Mutations at the interface of a nanobody with an N-acetyltransferase domain protein

The target is an N-acetyltransferase domain-containing protein from Gammaproteobacteria, with the sequence: MDIHLSAVSEDEFDALFSVVKQSLYVYVDSVFGWDDDFQRHRLKTDYEPNWFYWIEVAAERVGLLCFKPYACAYHIHLLIVLPEFQNQQIGKAMMYELHHRAHRENRSRVTLSSFACNTNAIRFYQSLGYQVEARDEHFFSLAFSLADFQA

The starting nanobody binder, numbered sequentially along its chain, is: QVQLQESGGGLVQTGGSLRLSCKASGRIFGLIYRAWSRQAPGKQREFVASIFWRGPGTYYSGSVKGRFTVSRDNAKETVYLQMNDLKPEDSAVYYCAATFYYGPWGNLEFYDYWGRGTQVTVSS

Predicted starting complex, target first:
Amino acid sequence: MDIHLSAVSEDEFDALFSVVKQSLYVYVDSVFGWDDDFQRHRLKTDYEPNWFYWIEVAAERVGLLCFKPYACAYHIHLLIVLPEFQNQQIGKAMMYELHHRAHRENRSRVTLSSFACNTNAIRFYQSLGYQVEARDEHFFSLAFSLADFQA
Amino acid sequence: QVQLQESGGGLVQTGGSLRLSCKASGRIFGLIYRAWSRQAPGKQREFVASIFWRGPGTYYSGSVKGRFTVSRDNAKETVYLQMNDLKPEDSAVYYCAATFYYGPWGNLEFYDYWGRGTQVTVSS
């Protein structure tokens, strides 16, 4: 499976927002309350535009990725596979590509946070070798160590 | 860019009270959490308390729960820490912190913006 990342252009923000809302509304609303204007502001102004990518397979847009390099790591802010493309190993393939990219850049880890109530996402990351490093009633922090990474 | 400025530190007797303030300015609309941490000499920085900026949640470390109260004034973009029944082990530099991102409220790596700190000294 060939995964391709393409930059999200500024004129695609409404499409980006729709994907994020479709995926995260239920979790964000249950914990904090969803506010469209607040969430649009965060995604448009508080994240760097070059952290966002469309995930593409066979020239088809299948998801959205947001991650940033920091220190000797990557932090994944968003990994979203569109509902019609789920259960096709796209998430696993995307994470595999990120781990190899991080390894080639001599990074030591990949980190993320997941809503605690999103048990499917937590199981997915743990199945890839992510370890829970912190948790509270709302979130898990998970990390994948590249120290023992086998290419 | 986000600037955080703490105030209200000082010298206080054991059993006394202080109220710290942290004013945020700059590009602050999207901040989700405001938090307090502290660092005593020779120790690692530790989480103290945090507050959701747009909801009811407040959170505390076990060492301060029941004695400290975090609160906010959204119109002033200011978070407060009311510290009661102070003990010598509460002596530290107290730092205000903030983040735009969702994650565990007690994990200090989660917070991207930090103030310069204000000294609290609790005498015996």
């Amino acid at each position: 499976m060939d995964i391709h990342l393409s930059a999200v252009s500024e004129d695609e923000f409404d499409a980006l927002f729709s994907v994020v809302k479709q995926s995260l509304y239920v979790y964000v609303d249950s914990v904090f309350g969803w506010d469209d204007d607040f969430q649009r502001h965060r995604l448009k102004t508080d994240y760097e535009p070059n952290w966002f990518y469309w995930i593409e397979v066979a020239a088809e847009r299948v998801g959205l990725l947001c991650f940033k390099p920091y220190a000797c790591a990557y932090h994944i802010h968003l990994l979203i596979v569109l509902p019609e493309f789920q259960n096709q190993q796209i998430g696993k393939a995307m994470m595999y590509e990120l781990h190899h990219r991080a390894h080639r850049e001599n990074r030591s880890r990949v980190t993320l946070s997941s809503f605690a109530c999103n048990t499917n996402a937590i199981r997915f990351y743990q199945s890839l070798g992510y370890q829970v490093e912190a948790r509270d009633e709302h979130f898990f922090s998970l990390a994948f160590s590249l120290a023992d990474f086998q290419a | 860019q986000v600037q955080l400025q703490e105030s209200g530190g000082g010298l206080v007797q054991t059993g006394g009270s202080l109220r710290l303030s942290c004013k945020a300015s700059g590009r602050i609309f999207g901040l989700i959490y405001r938090a307090w941490s502290r660092q005593a000499p020779g120790k690692q920085r530790e989480f103290v308390a945090s507050i959701f900026w747009r909801g009811p949640g407040t959170y505390y470390s076990g060492s301060v729960k029941g004695r400290f109260t975090v609160s906010r004034d959204n119109a002033k973009e200011t978070v407060y820490l009311q510290m009661n029944d102070l003990k010598p082990e509460d002596s530290a530099v107290y730092y205000c912190a903030a983040t735009f991102y969702y994650g565990p409220w007690g994990n200090l790596e989660f917070y991207d913006y930090w103030g310069r700190g204000t000294q609290v000294t609790v005498s015996s």

All structures and binding effects described here come from computational prediction, and none has been measured.

The first mutant carries G55R in the binder's CDR2, where the glycine makes no lasting contact with the target. The mutation is predicted to stabilize the complex, and the mutant becomes the template, the design on which subsequent mutations are made. R55 lies against target V31 and F32 and hydrogen bonds to the backbone of V31. Arginine probably suits this helix because its long aliphatic stem can cover hydrophobic side chains while its tip reaches a backbone carbonyl.

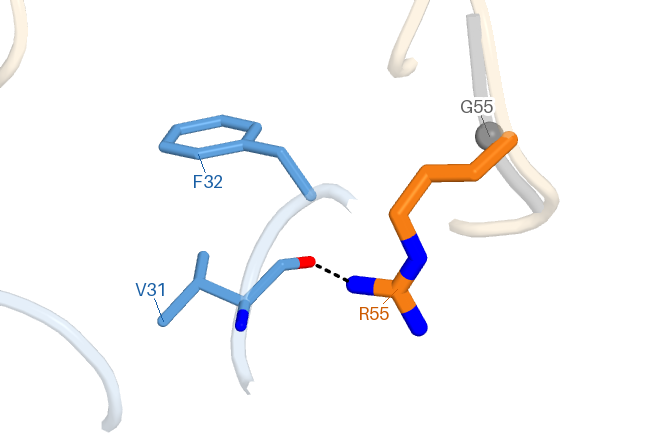
G55R is shown beside target V31 and F32, with the old side chain in gray, the new one in orange and target residues in blue. Each close-up shows one of several predicted models, with close polar atoms joined by dashes; the text counts only contacts that most of the models share.

G103F and P104F together alter the binder's CDR3. G103 only grazes target S113, D136 and F139, whereas P104 rests on A134, R135, F139, F140 and S141. This mutant is far inferior by the score. Neither phenylalanine makes more than glancing contact, and backbone hydrogen bonds from binder Y102 to target S113 and from binder W105 to target D136 disappear. Two large rings may keep the loop from settling against the target's strands, although their separate effects are unknown.

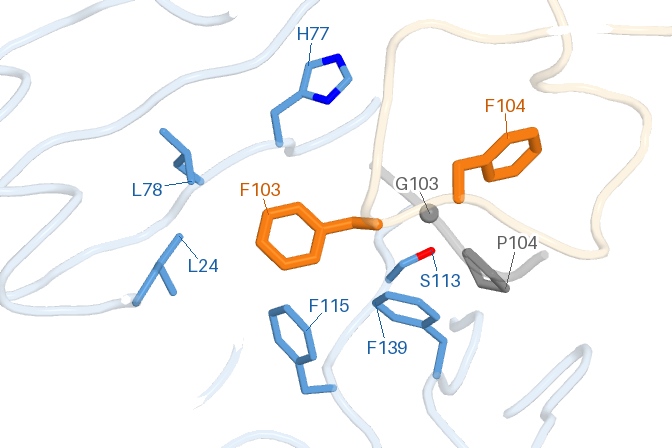
G103F and P104F are shown with target L24, H77, L78, S113, F115 and F139, the old binder laid onto the new pose.

In CDR1, I32K replaces an isoleucine that touches the target's F32. The substitution is predicted to destabilize the complex. The binder adopts a different pose, in which K32 forms a salt bridge with target D46. The new charge pair apparently does not compensate for giving up a hydrophobic contact and the earlier orientation.

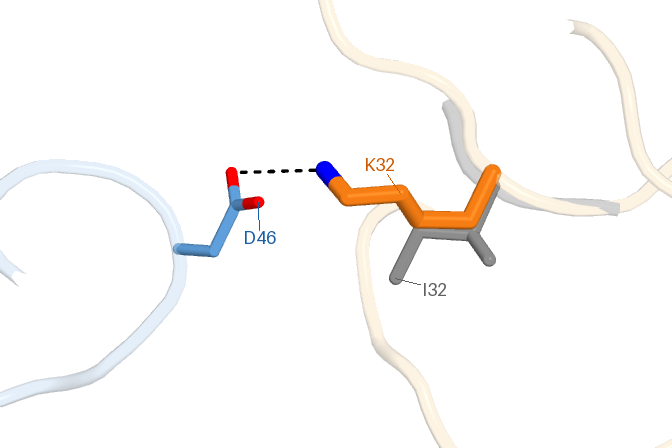
I32K is shown with target D46, the old binder laid onto the new pose.

Another mutant combines Y33L, at a CDR1 tyrosine that brushes target F139, with P104N, at the proline seated on target A134, R135 and F139 to S141. A large destabilization is predicted. L33 finds no consistent partner, and N104 hydrogen bonds to target S113 and S141, but the pose shifts. Binder I32 leaves target F32, binder Y102 leaves V28, and binder R54 loses its salt bridge with D35. The new polar bonds may be a poor exchange for the proline's close fit, though Y33L could also contribute.

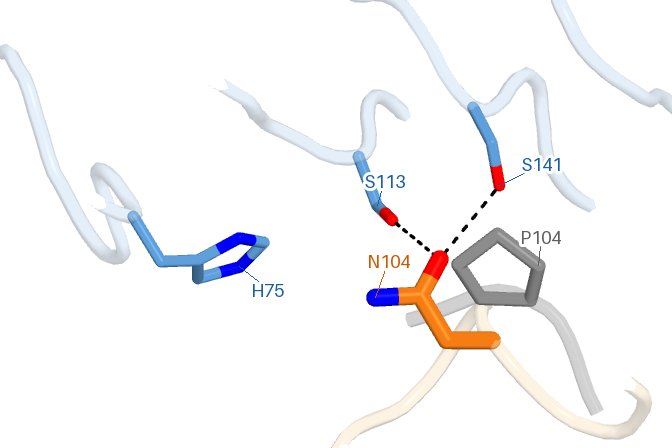
P104N is shown with target H75, S113 and S141, the old binder laid onto the new pose.

Y102L and G103Y move a tyrosine one step along CDR3. In the template, Y102 contacts target V28, F32, R42, F115 and F139, hydrogen bonds to Q39 and R42, and bonds to S113 through its backbone, while G103 hardly meets the target. By the score the mutant is greatly inferior, and it cannot be placed reliably on the target. Leucine lacks both the aromatic ring and the hydroxyl, a plausible cause, but crowding by the new tyrosine is also possible.

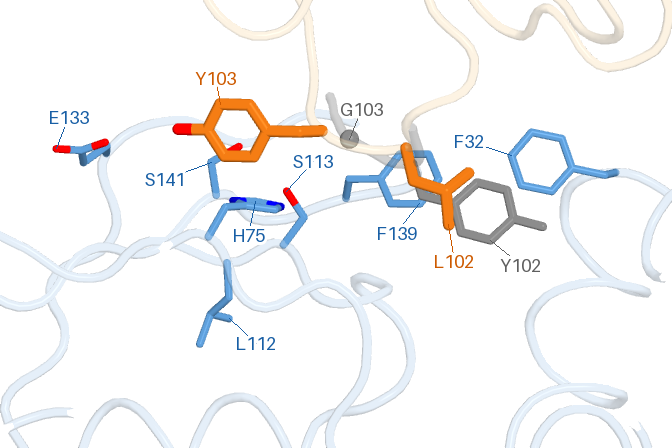
Y102L and G103Y are shown with target F32, H75, L112, S113, E133, F139 and S141.

F100G removes a CDR3 ring that lies against target D46, at a residue whose backbone hydrogen bonds to target R42. Predicted stability is essentially unchanged, and the template is retained. Glycine preserves the backbone bond, and neighboring binder Y101 trades its contact with target K68 for contact with D46. The main chain seems to matter more here than the ring.

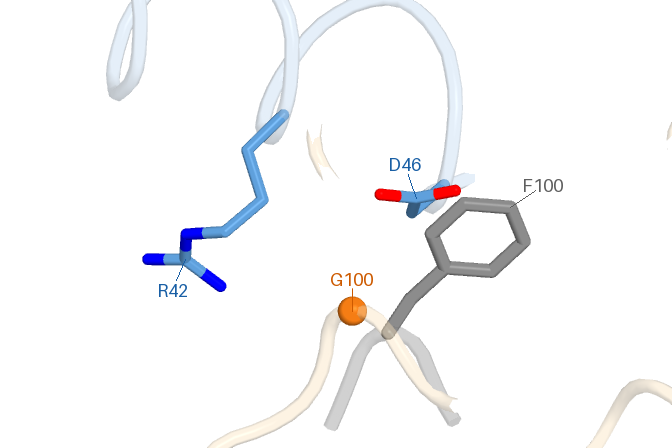
F100G is shown with target R42 and D46.

P104A shortens the CDR3 residue that covers target A134, R135 and F139 to S141, and the accompanying D112S replaces an aspartate in marginal contact with target K68. The pair is predicted to destabilize the complex severely, and no dependable pose emerges. Since D112 touches so little, the likelier cause is loss of the proline, whose ring both supplies contact surface and restricts the loop's conformation.

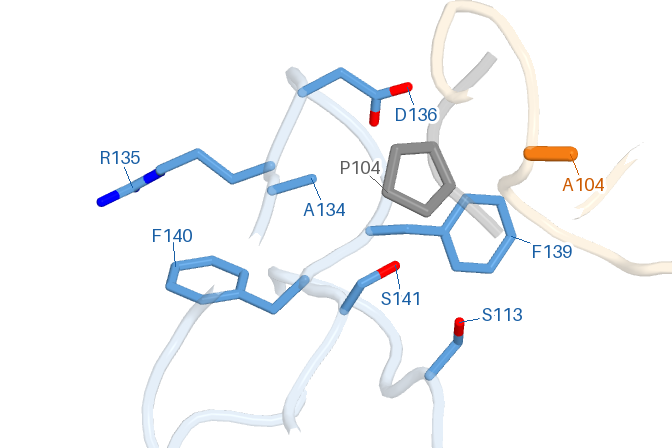
P104A is shown with target S113, A134, R135, D136, F139, F140 and S141, the mutant laid onto the earlier design's pose.

The CDR2 mutation F52G takes away a side chain that contacts target F32 and H138. The mutant is about level with the template by the score and is not adopted. G52 has no persistent contact, and the backbone bond from binder Y102 to target S113 is lost. The contacts do not explain why these losses cost so little.

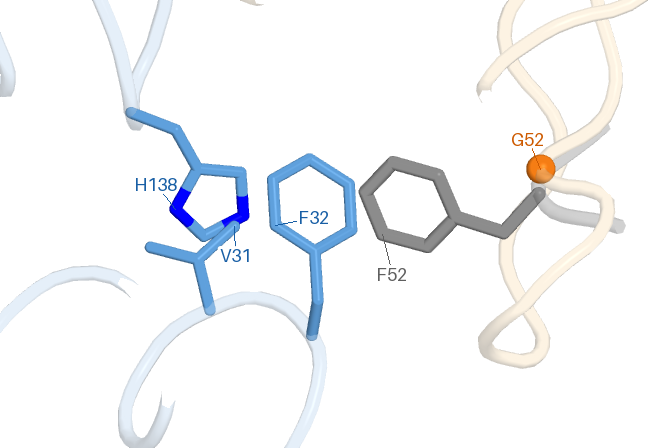
F52G is shown with target V31, F32 and H138.

In F29I, a CDR1 phenylalanine lying against target F38 and H41 becomes isoleucine. The predicted effect is neutral, so the template stays as it is. I29 keeps the contact with H41 but not with F38, suggesting that a smaller hydrophobic residue suffices on this part of the helix.

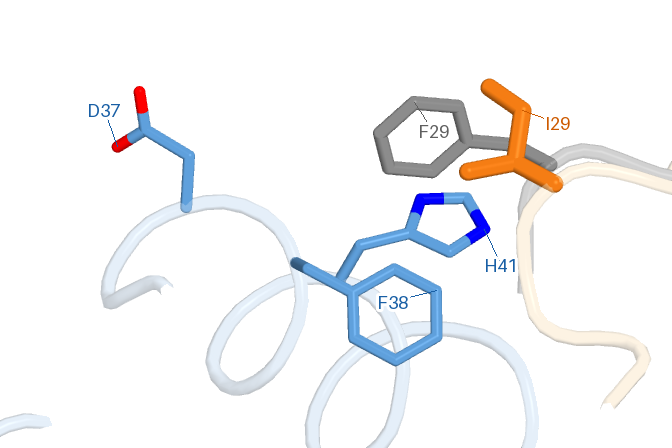
F29I is shown with target D37, F38 and H41.

R54S and G103E change two binder loops at once. R54 in CDR2 forms a salt bridge with target D35 and leans on F38, while G103 in CDR3 skims target S113, D136 and F139. The result is much inferior by the score, with no trustworthy pose. Serine can reproduce neither the charge nor the reach of arginine, but this mutant alone cannot separate that loss from the effect of the glutamate.

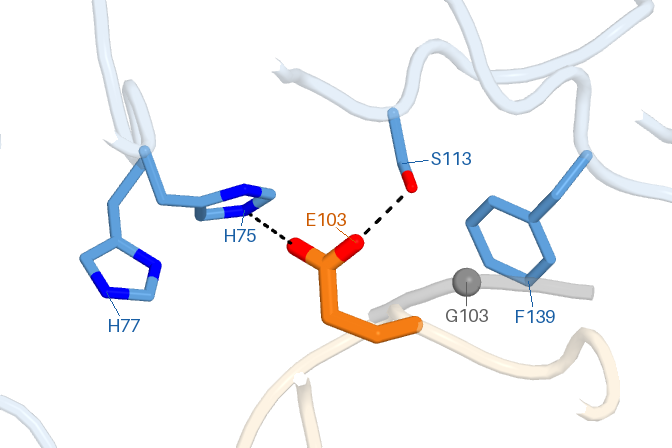
G103E is shown with target H75, H77, S113 and F139.

G103E next appears with P104V, replacing both the lightly engaged glycine and the proline that rests on target A134, R135 and F139 to S141. This combination is predicted to be strongly destabilizing, and its placement on the target is uncertain. Valine is hydrophobic but does not constrain the backbone as proline does. Phenylalanine, asparagine, alanine and valine at binder position 104 have all accompanied large losses, which implicates the missing proline, although each came with a second mutation.

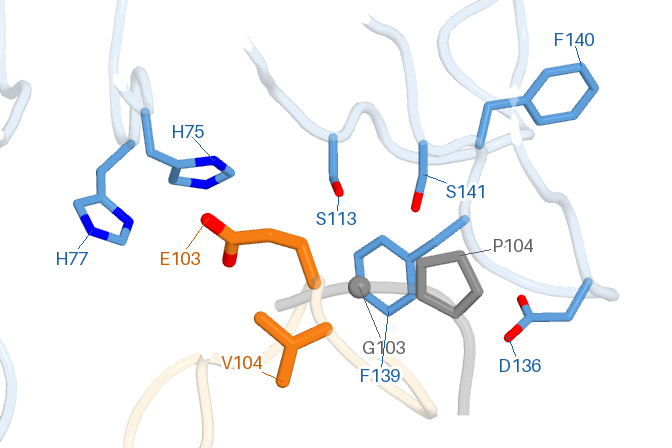
G103E and P104V are shown with target H75, H77, S113, D136, F139, F140 and S141.

A further mutant pairs G103E with G30T in CDR1. Both glycines make only faint contact, G30 with target F38, H41, R42 and D46, and G103 with S113, D136 and F139. The mutant is superior by the score and becomes the template, carrying both mutations forward along with G55R. T30 fits against target F38, H41 and R42 and hydrogen bonds to D46, while E103 lies against S113 and hydrogen bonds to S141. Each probably fills unused space and supplies a polar partner, but the gain cannot be assigned to either. Glutamate is evidently acceptable here, which points to R54S and P104V as the sources of the two preceding losses.

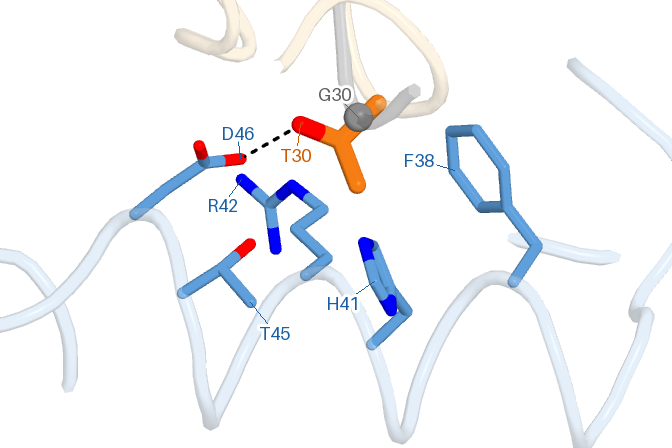
G30T is shown with target F38, H41, R42, T45 and D46.

On this template, R54Q alters the CDR2 arginine that pairs with target D35 and contacts F38. This single mutation is predicted to destabilize the complex greatly, leaving no credible pose. Glutamine is long and polar but uncharged. Taken with the R54S mutant, the result suggests that the arginine's positive charge, and perhaps its reach across F38, helps to fix the binder in place.

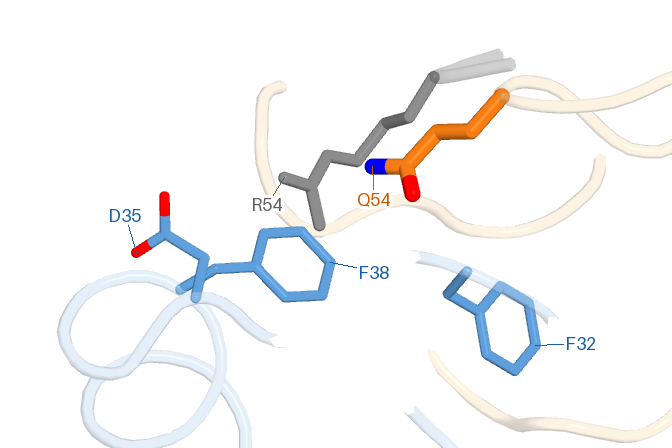
R54Q is shown with target F32, D35 and F38.

I32F and F100Y each enlarge a binder residue. I32 contacts target F32 and F38, and F100 lies against target D46 and Y47 with its backbone bonded to R42. The score places this mutant far below the template, and its pose cannot be determined with confidence. A ring at position 32 may be too bulky beside the target's phenylalanines. Alternatively, position 100 may tolerate losing its side chain yet have no room for an added hydroxyl.

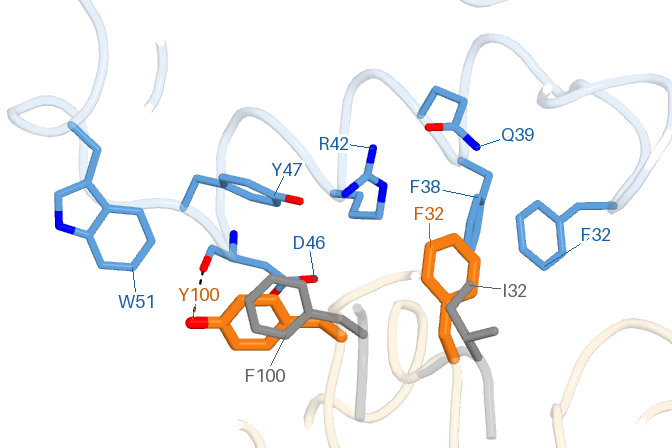
I32F and F100Y are shown with target F32, F38, Q39, R42, D46, Y47 and W51.

W105Y and D112Q both fall in CDR3. W105 lies against target D136 and hydrogen bonds to it through side chain and backbone, whereas D112 scarcely reaches target K68. Together the mutations are predicted to stabilize the complex, and both are kept. Y105 retains the backbone bond and the contact with D136 but not the side-chain bond, and Q112 has no regular partner. These contacts do not account for the gain, and neither mutation is tested alone.

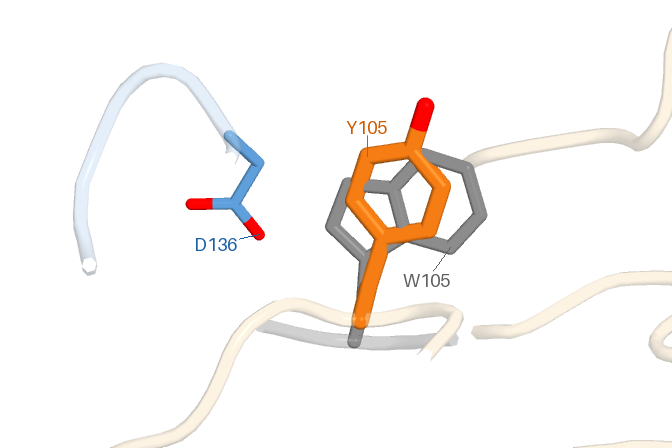
W105Y is shown with target D136.

This mutant is the best design overall. It carries G30T, G55R, G103E, W105Y and D112Q, has a confidently modelled interface, and is far superior to the starting nanobody by the score. Its sequence is: QVQLQESGGGLVQTGGSLRLSCKASGRIFTLIYRAWSRQAPGKQREFVASIFWRRPGTYYSGSVKGRFTVSRDNAKETVYLQMNDLKPEDSAVYYCAATFYYEPYGNLEFYQYWGRGTQVTVSS

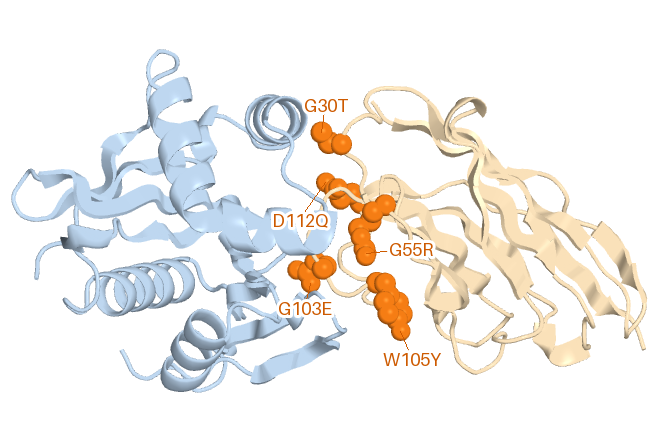
The final complex is shown with the target in pale blue, the binder in pale orange and the side chains that differ from the start as orange spheres.

Against this target, the predictions favor a CDR3 that spans the helices and strands. Binder Y102 provides a ring for target F32, F115 and F139 and a hydroxyl for Q39, and P104 provides a compact, rigid contact with the segment around A134 and F139. Binder positions 100 and 105 contribute backbone hydrogen bonds to target R42 and D136, and Y101 reaches target K68, H75 and H77. On the helical side, the predictions favor arginine at binder position 54, near target D35 and F38, and at position 55, over V31 and F32, with isoleucine at position 32. Threonine at binder position 30 and glutamate at 103 are favored as a pair, bonding to target D46 and S141.

The large rings at binder positions 29, 52 and 100 each appear dispensable when changed singly. The predictions disfavor losing R54 or placing lysine at position 32. On the less direct evidence of double mutants, they also disfavor replacing Y102 or P104 and introducing aromatic bulk at position 32 or 103.